# Balancing charge and packing on a CYTH domain protein

The binding site on this CYTH domain-containing protein, from the Parcubacteria group, mixes nonpolar side chains with arginines and glutamates. A binder must cover the greasy patches while compensating any charged group it takes away from water. Here an 83-residue minibinder approaches the site with its second and third helices. Every structure and outcome below is a model prediction, not an experimental result.

Target sequence: MAIVEVESKFLLSPEQHHTLLSRVRGGTLTSFSDTYYDKRNYVLTSRNWWLRRRGGAWELKVGHSGPKETSTVYEEVTGERAIARLLNISLDGGRFEQELRAEGYNSLVELITHRRTYTAGDFNITTDSVSADCGAFSYEICEIELLVPEGERDRAQARIAAYARELGFTPAPVRGKLIEYLWRHRKPHFDLLVERGVIDPVLS

Starting binder: MKELTPEEMEEELEKYFGPLKDKYIPKDIKRLGENAVTVMVLRFLEELRRIFREKGISKESIEELIEMAMDRIFEAVDAYKKR

Folding the sequences together gives this model.
Amino acid sequence: MAIVEVESKFLLSPEQHHTLLSRVRGGTLTSFSDTYYDKRNYVLTSRNWWLRRRGGAWELKVGHSGPKETSTVYEEVTGERAIARLLNISLDGGRFEQELRAEGYNSLVELITHRRTYTAGDFNITTDSVSADCGAFSYEICEIELLVPEGERDRAQARIAAYARELGFTPAPVRGKLIEYLWRHRKPHFDLLVERGVIDPVLS
Amino acid sequence: MKELTPEEMEEELEKYFGPLKDKYIPKDIKRLGENAVTVMVLRFLEELRRIFREKGISKESIEELIEMAMDRIFEAVDAYKKR
Repeated sequence: MAIVEVESKFLLSPEQHHTLLSRVRGGTLTSFSDTYYDKRNYVLTSRNWWLRRRGGAWELKVGHSGPKETSTVYEEVTGERAIARLLNISLDGGRFEQELRAEGYNSLVELITHRRTYTAGDFNITTDSVSADCGAFSYEICEIELLVPEGERDRAQARIAAYARELGFTPAPVRGKLIEYLWRHRKPHFDLLVERGVIDPVLS
Repeated sequence: MKELTPEEMEEELEKYFGPLKDKYIPKDIKRLGENAVTVMVLRFLEELRRIFREKGISKESIEELIEMAMDRIFEAVDAYKKR
């Protein structure tokens, strides 16, 4: 059975944030650091692949659609050997990060996230406080998500939209944290991804 | 949780690999984009994980089985691309 995440992103005013807190349960705080990697020619992100290291663990997100699709589902790949195989990197004599750098991969950014996680019925809601570049980048974002069978994606989107309206949230295009960082701080990279169709040009 | 010997790993993989490959990987993959092919391979591997997990095989043995399967499935994909 294929269960998928369906989510929507929101930027909240202080009043909207207060309203959210009056309607939800939980508020578990987690903090983590994500370092994203690509080559100078952006070989991964330009094909809608996203490589990151969170703590000591590596993850590769592989987009279902190629660079000409803006709405995507991702497969997550964990494990250094699996990722190396997908990137055609040999692990014969070295550790994964060492071999990655030898192939020309370098960090794009380290994003530090402080996440609060709430629930309301079936909804999972997060609020993230994101920073990078010693505080030069900061971004606050809310996500409302549901886990549903693959065939129920459209109904889940409608449910999220209705709940967001109930909370008084503003429907608007909202960039994810890495895309927002690229837009503000790595504009040539952002522009390339728009040109390649990885990023929706309406959000640019 | 059941740790497998090398012989047992080969037996389990032989049992499931072929039928699952036929279900998940079309032979005419040249017509598909690289992302689509990669996703099909990943879906195939995840189904193998699910099967082995349901059989109570240990996490360590499952990782070895998936590594064996990954090498084989990419070799099969490469062979299909050259047709």

Each step makes replacements in the reference, meaning the best design so far, and is compared with it. Replacements are always in the binder.

## Where the two helices meet the target

Step 1. Should E67D+M68I bind the target worse than the reference?

Prediction: No, it should bind better. On helix 3, E67 lies against target R81 and forms a salt bridge with it. The shorter D67 keeps the bridge, while neither methionine nor isoleucine at 68 makes steady contact. The contacts do not explain the gain or assign it to either replacement. Both are carried forward.

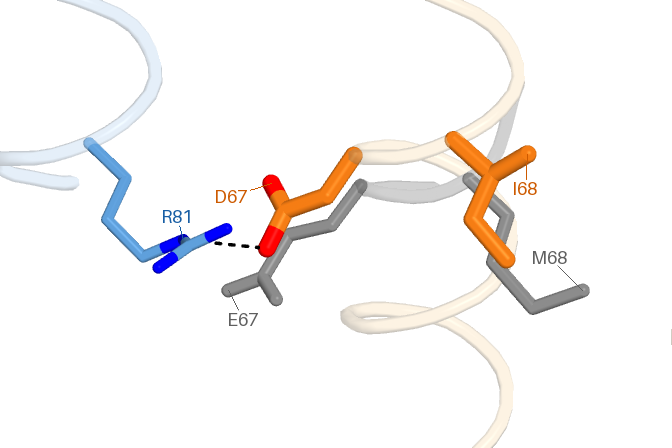
E67D+M68I with target R81; in all close-ups, old side chains are gray, new ones orange and target residues blue. Only one of the repeated predictions is pictured each time, with dashes for its possible hydrogen bonds; the text follows the consensus of the predictions, so the two can differ.

Step 2. How does E34S+N35M+T38L stack up against the reference?

Prediction: Far behind it, with no reliable bound arrangement. In the reference, E34 on helix 2 pairs with target R47, N35 hydrogen-bonds to target R47, W49 and G63, and T38 rests against target W49. Removing so much polar character at once may be the cause, but no single replacement can be blamed.

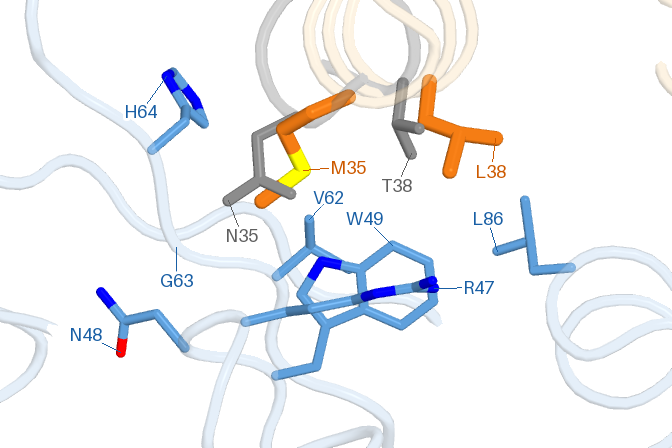
N35M and T38L with nearby target residues, including R47, W49 and G63.

Step 3. After E46K, does the binder hold the target more or less avidly?

Prediction: Apparently neither. E46 on helix 2 has no steady partner, and the lysine only grazes target E75. The charges are complementary, but so faint a contact probably adds little. The reference stays.

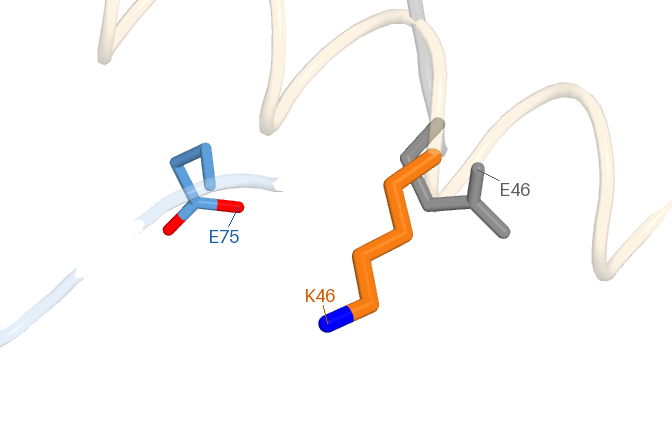
E46K with target E75.

Step 4. Is E34D+D67Q+F74A harmful or helpful to the complex?

Prediction: Very harmful, and the model cannot place the binder with confidence. The variant shortens the acid paired with target R47, neutralizes the one paired with target R81, and removes the ring covering target R85 and L86. Any of these could contribute.

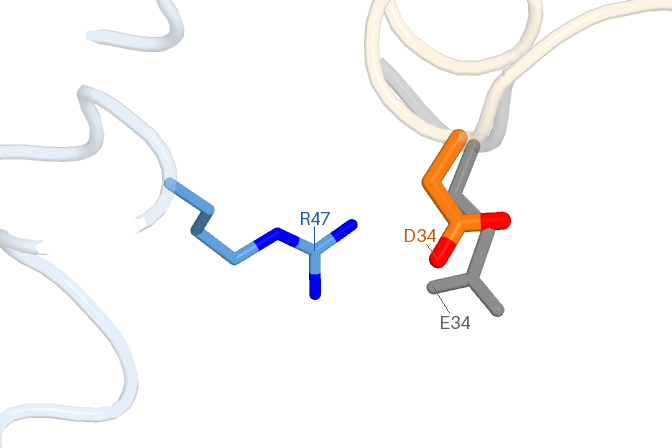
E34D beside target R47, with the variant laid onto the earlier design's pose.

Step 5. Does N35D+V39T+M70W improve binding, or is it a liability?

Prediction: It is a serious liability, leaving no dependable pose. Aspartate cannot donate hydrogen bonds as N35 does, threonine adds a hydroxyl where V39 meets target H64 and E75, and tryptophan needs more room than M70 against target A82, R85 and L86. These possible costs cannot be separated.

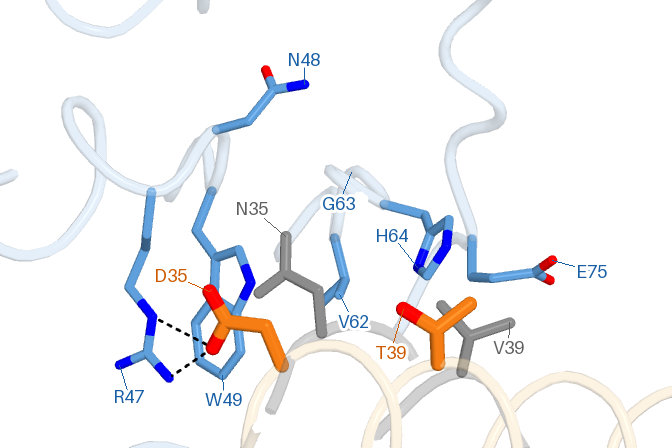
N35D and V39T with nearby target residues, including R47, G63, H64 and E75.

## Around the target helix bearing R81 and R85

Step 6. Does M70V give better affinity than the reference has?

Prediction: No, far poorer affinity. M70 on helix 3 reaches target A82, R85 and L86, whereas the shorter valine gives up L86 and touches R81. Binder D71 gains a salt bridge to target R81, but D67 loses its own, and N35 loses its bonds to the target backbone. The shorter side chain seems to unsettle this particular interface.

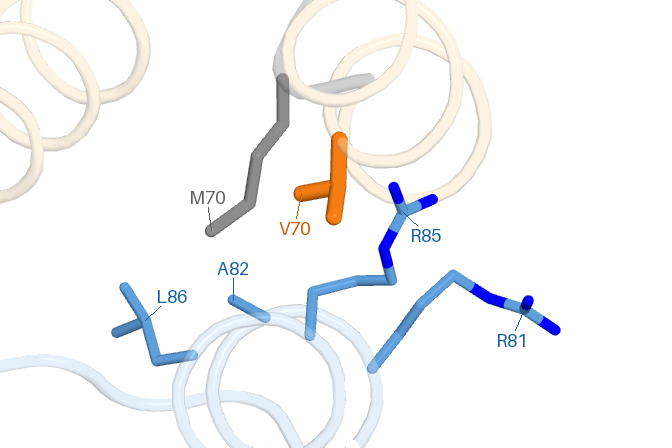
M70V with target R81, A82, R85 and L86.

Step 7. Should L42I+E46K+M70V bind worse than the reference?

Prediction: No, it should bind better. On helix 2, I42 keeps leucine's contacts with target V62, E75 and V77 and adds L86, while K46 forms a full salt bridge with target E75. V70 again trades target L86 for R81, and binder D71 pairs with R81, although N35 loses several hydrogen bonds.

Separately, E46K is predicted to be neutral and M70V very costly, so context matters. I42 may supply the cover on target L86 that V70 gives up, but L42I is never tested alone. All three replacements are carried forward.

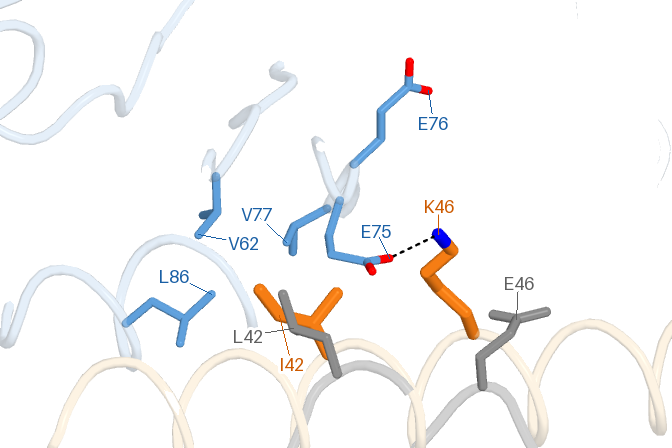
L42I and E46K with target V62, E75, E76, V77 and L86.

Step 8. How does D67Q compare with the reference?

Prediction: It falls far behind. D67 now lies against target R81 without a steady salt bridge. Glutamine keeps that contact and adds a hydrogen bond, but binder D71 sits less closely against the arginine. Negative charge near R81 seems to matter more than the new bond or the contacts gained along helix 2.

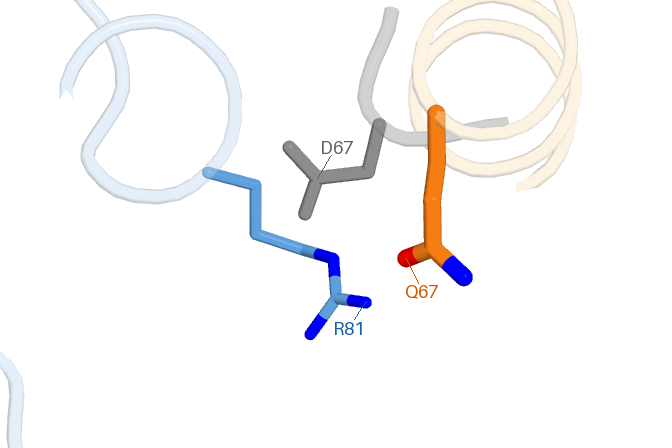
D67Q with target R81.

Step 9. After D67E+F74Q, is the target bound more or less avidly?

Prediction: Less avidly, it seems. E67 forms a salt bridge with target R81, but binder V70 and D71 lose their hold on it. Glutamine at 74 still meets target R85 but lacks phenylalanine's contact with L86. Either the lost nonpolar cover or the rearrangement at R81 could be responsible.

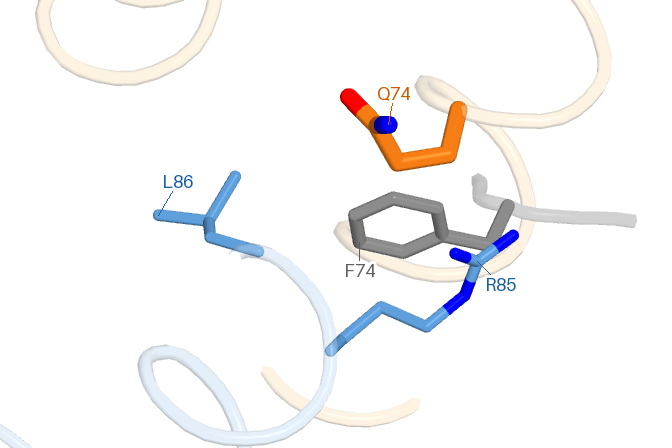
F74Q with target R85 and L86.

## Along helix 2

Step 10. Is R49M harmful or helpful?

Prediction: Very harmful. Binder R49 only brushes target T78 in a loop, and methionine makes no steady contact. Farther away, binder V70 and D71 disengage from target R81, while E34 and N35 gain polar contacts. The arginine may help position the binder, since its direct contact seems too slight to explain the loss.

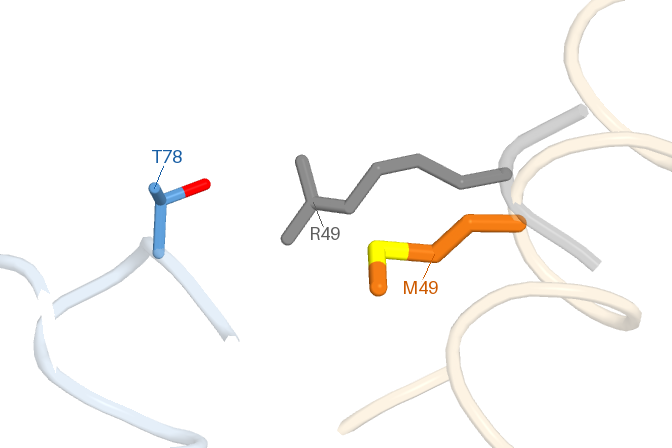
R49M with target T78.

Step 11. Is E34R an improvement or a liability?

Prediction: A liability. E34 has no steady partner in this reference, but arginine brings a positive charge close to target R47. Repulsion is the likely cost.

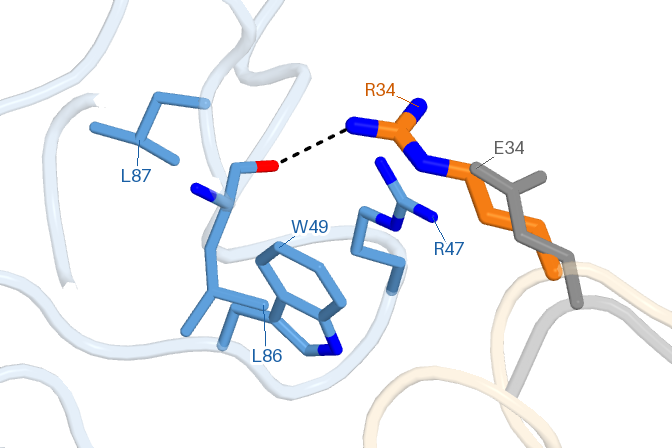
E34R with target R47, W49, L86 and L87.

Step 12. Does R43Q+R49H offer better affinity than the reference?

Prediction: No, much poorer affinity. R43 forms a salt bridge with target E75 and a hydrogen bond with target H64. Glutamine keeps only an uncharged association with E75, and H49 loses the light touch on target T78. The lost bridge is a plausible cost, but step 10 suggests that removing R49 could be enough.

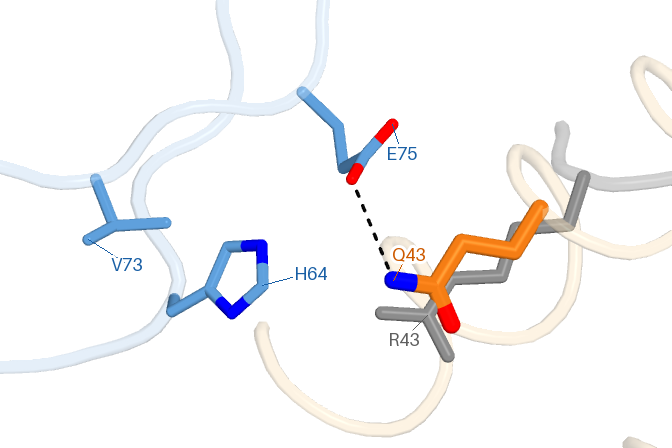
R43Q with target H64, V73 and E75.

Step 13. Should V39A bind worse than the reference?

Prediction: Yes, far worse. Both valine and alanine touch target H64, and binder T38 even gains contact with target L86, so the pattern of contacts does not explain the drop. Alanine lacks valine's two methyl branches and may leave the space beside the histidine underfilled.

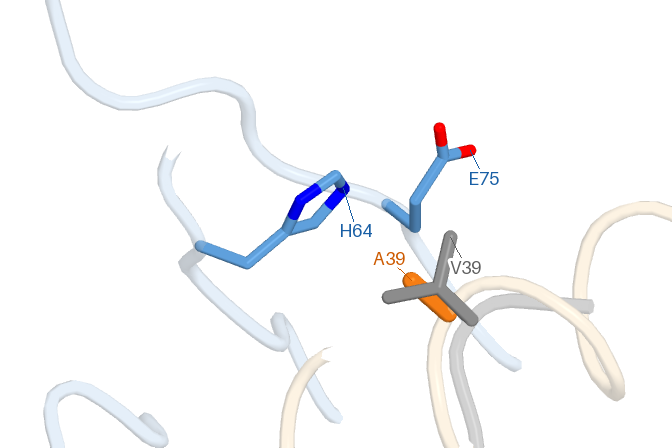
V39A with target H64 and E75.

Step 14. Where does N35R+I42M stand against the reference?

Prediction: Roughly level. M42 keeps isoleucine's contacts and extends to target L60 and E76. Where N35 hydrogen-bonds to target R47, R35 bonds to the backbone of target R47 and G63 and leans on H64, but it also brings like charge near R47. Gains and repulsion may cancel. The reference stays.

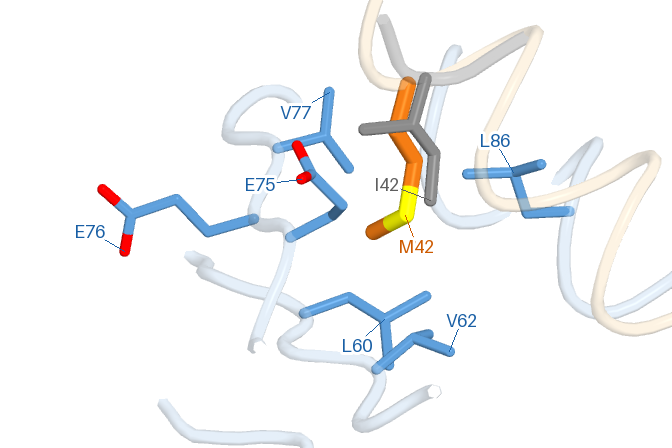
I42M with target L60, V62, E75, E76, V77 and L86.

## Polar positions on both helices

Step 15. After D71Y, does the binder hold on more or less avidly?

Prediction: Much less avidly. D71 on helix 3 forms salt bridges with target R81 and R85. Tyrosine makes no steady contact, and binder V70 also slips off R81. A compact acid appears well suited to this pair of arginines.

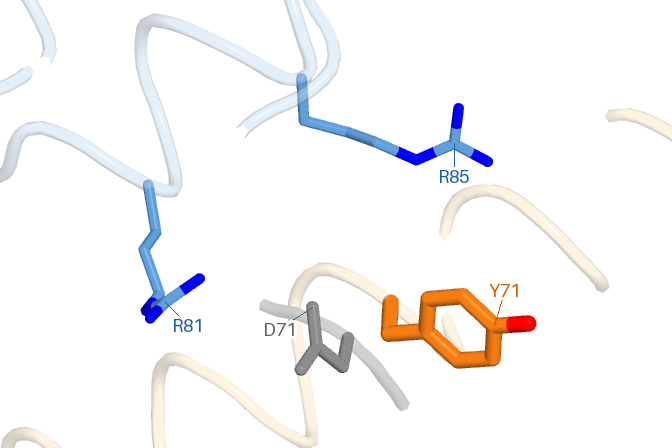
D71Y with target R81 and R85.

Step 16. Does N35Q+I42L+R43M harm or help the complex?

Prediction: It harms it greatly. Q35 trades asparagine's bond to target R47 for one to the backbone of target G63. L42 loses target L86, and M43 gives up arginine's contacts with target H64 and E75. The last two changes look costly, though neither is isolated.

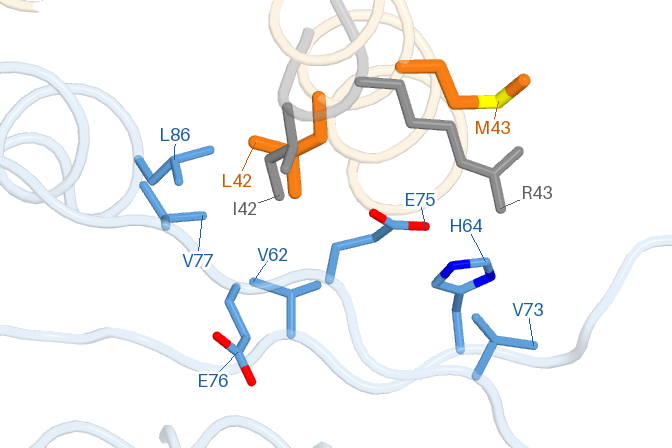
I42L and R43M with nearby target residues, including V62, H64, E75 and L86.

Step 17. Does E63K improve binding, or is it a liability?

Prediction: It is a liability. Position 63 on helix 3 has no steady target contact as either residue, and the binder gains contacts elsewhere, so direct interactions offer no explanation. Added positive charge on the helix facing target R81 and R85 may be unfavorable.

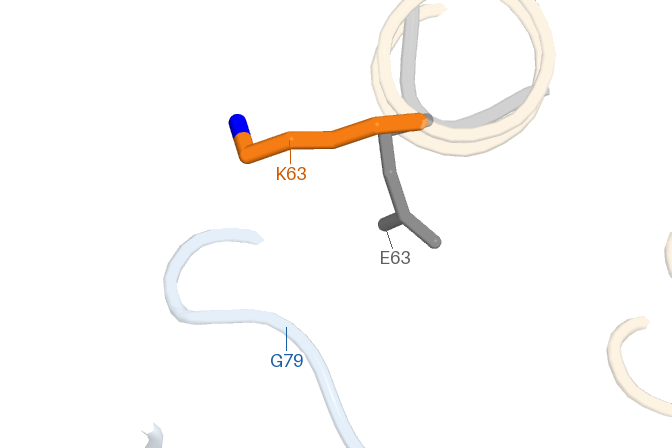
E63K with target G79.

Step 18. Does N35L give better affinity than the reference has?

Prediction: Yes, better affinity. Leucine gives up N35's hydrogen bond to target R47 and settles against the ring of target H64. Nonpolar contact there may be worth more than a bond that competes with water. Methionine at 35 appears only in step 2, with other replacements and an earlier reference, so it neither confirms nor refutes this idea. N35L is kept.

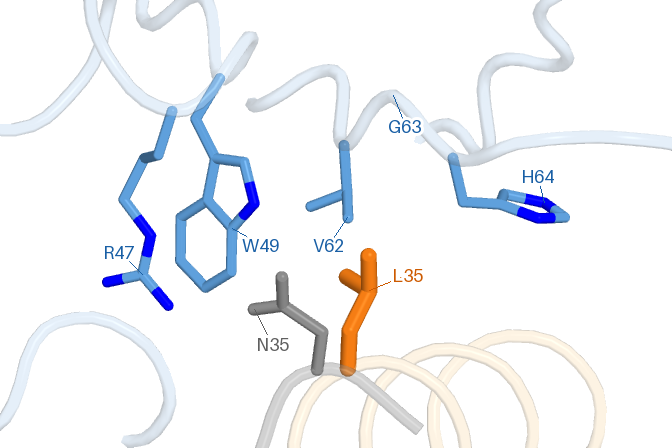
N35L with target R47, W49, V62, G63 and H64.

## What the target asks of a binder

The best design carries N35L+L42I+E46K+E67D+M68I+M70V. It is predicted to bind far better than the starting design, with a confidently modelled interface.

Final binder: MKELTPEEMEEELEKYFGPLKDKYIPKDIKRLGELAVTVMVIRFLKELRRIFREKGISKESIEELIDIAVDRIFEAVDAYKKR

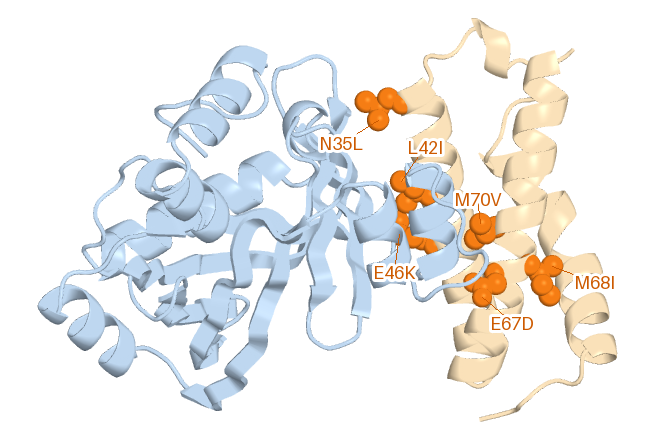
The whole final complex, with the target pale blue, the binder pale orange and side chains that differ from the start as orange spheres.

On helix 2, the predictions favor leucine at 35 and valine at 39 against target H64, with T38 resting on target W49. Position 42 suits a nonpolar side chain, such as isoleucine, that spans target V62, V77 and L86. Positive side chains at 43 and 46 pair with target E75.

On helix 3, they favor acids at 67 and 71 facing target R81 and R85, and the final design keeps F74 over target R85 and L86. Valine at 70 is favored only in the company of I42 and K46.

The predictions argue against removing those acids, shrinking V39 to alanine, or placing positive charge at 34 or 63. They also favor keeping binder R49, even though it makes little direct contact with the target.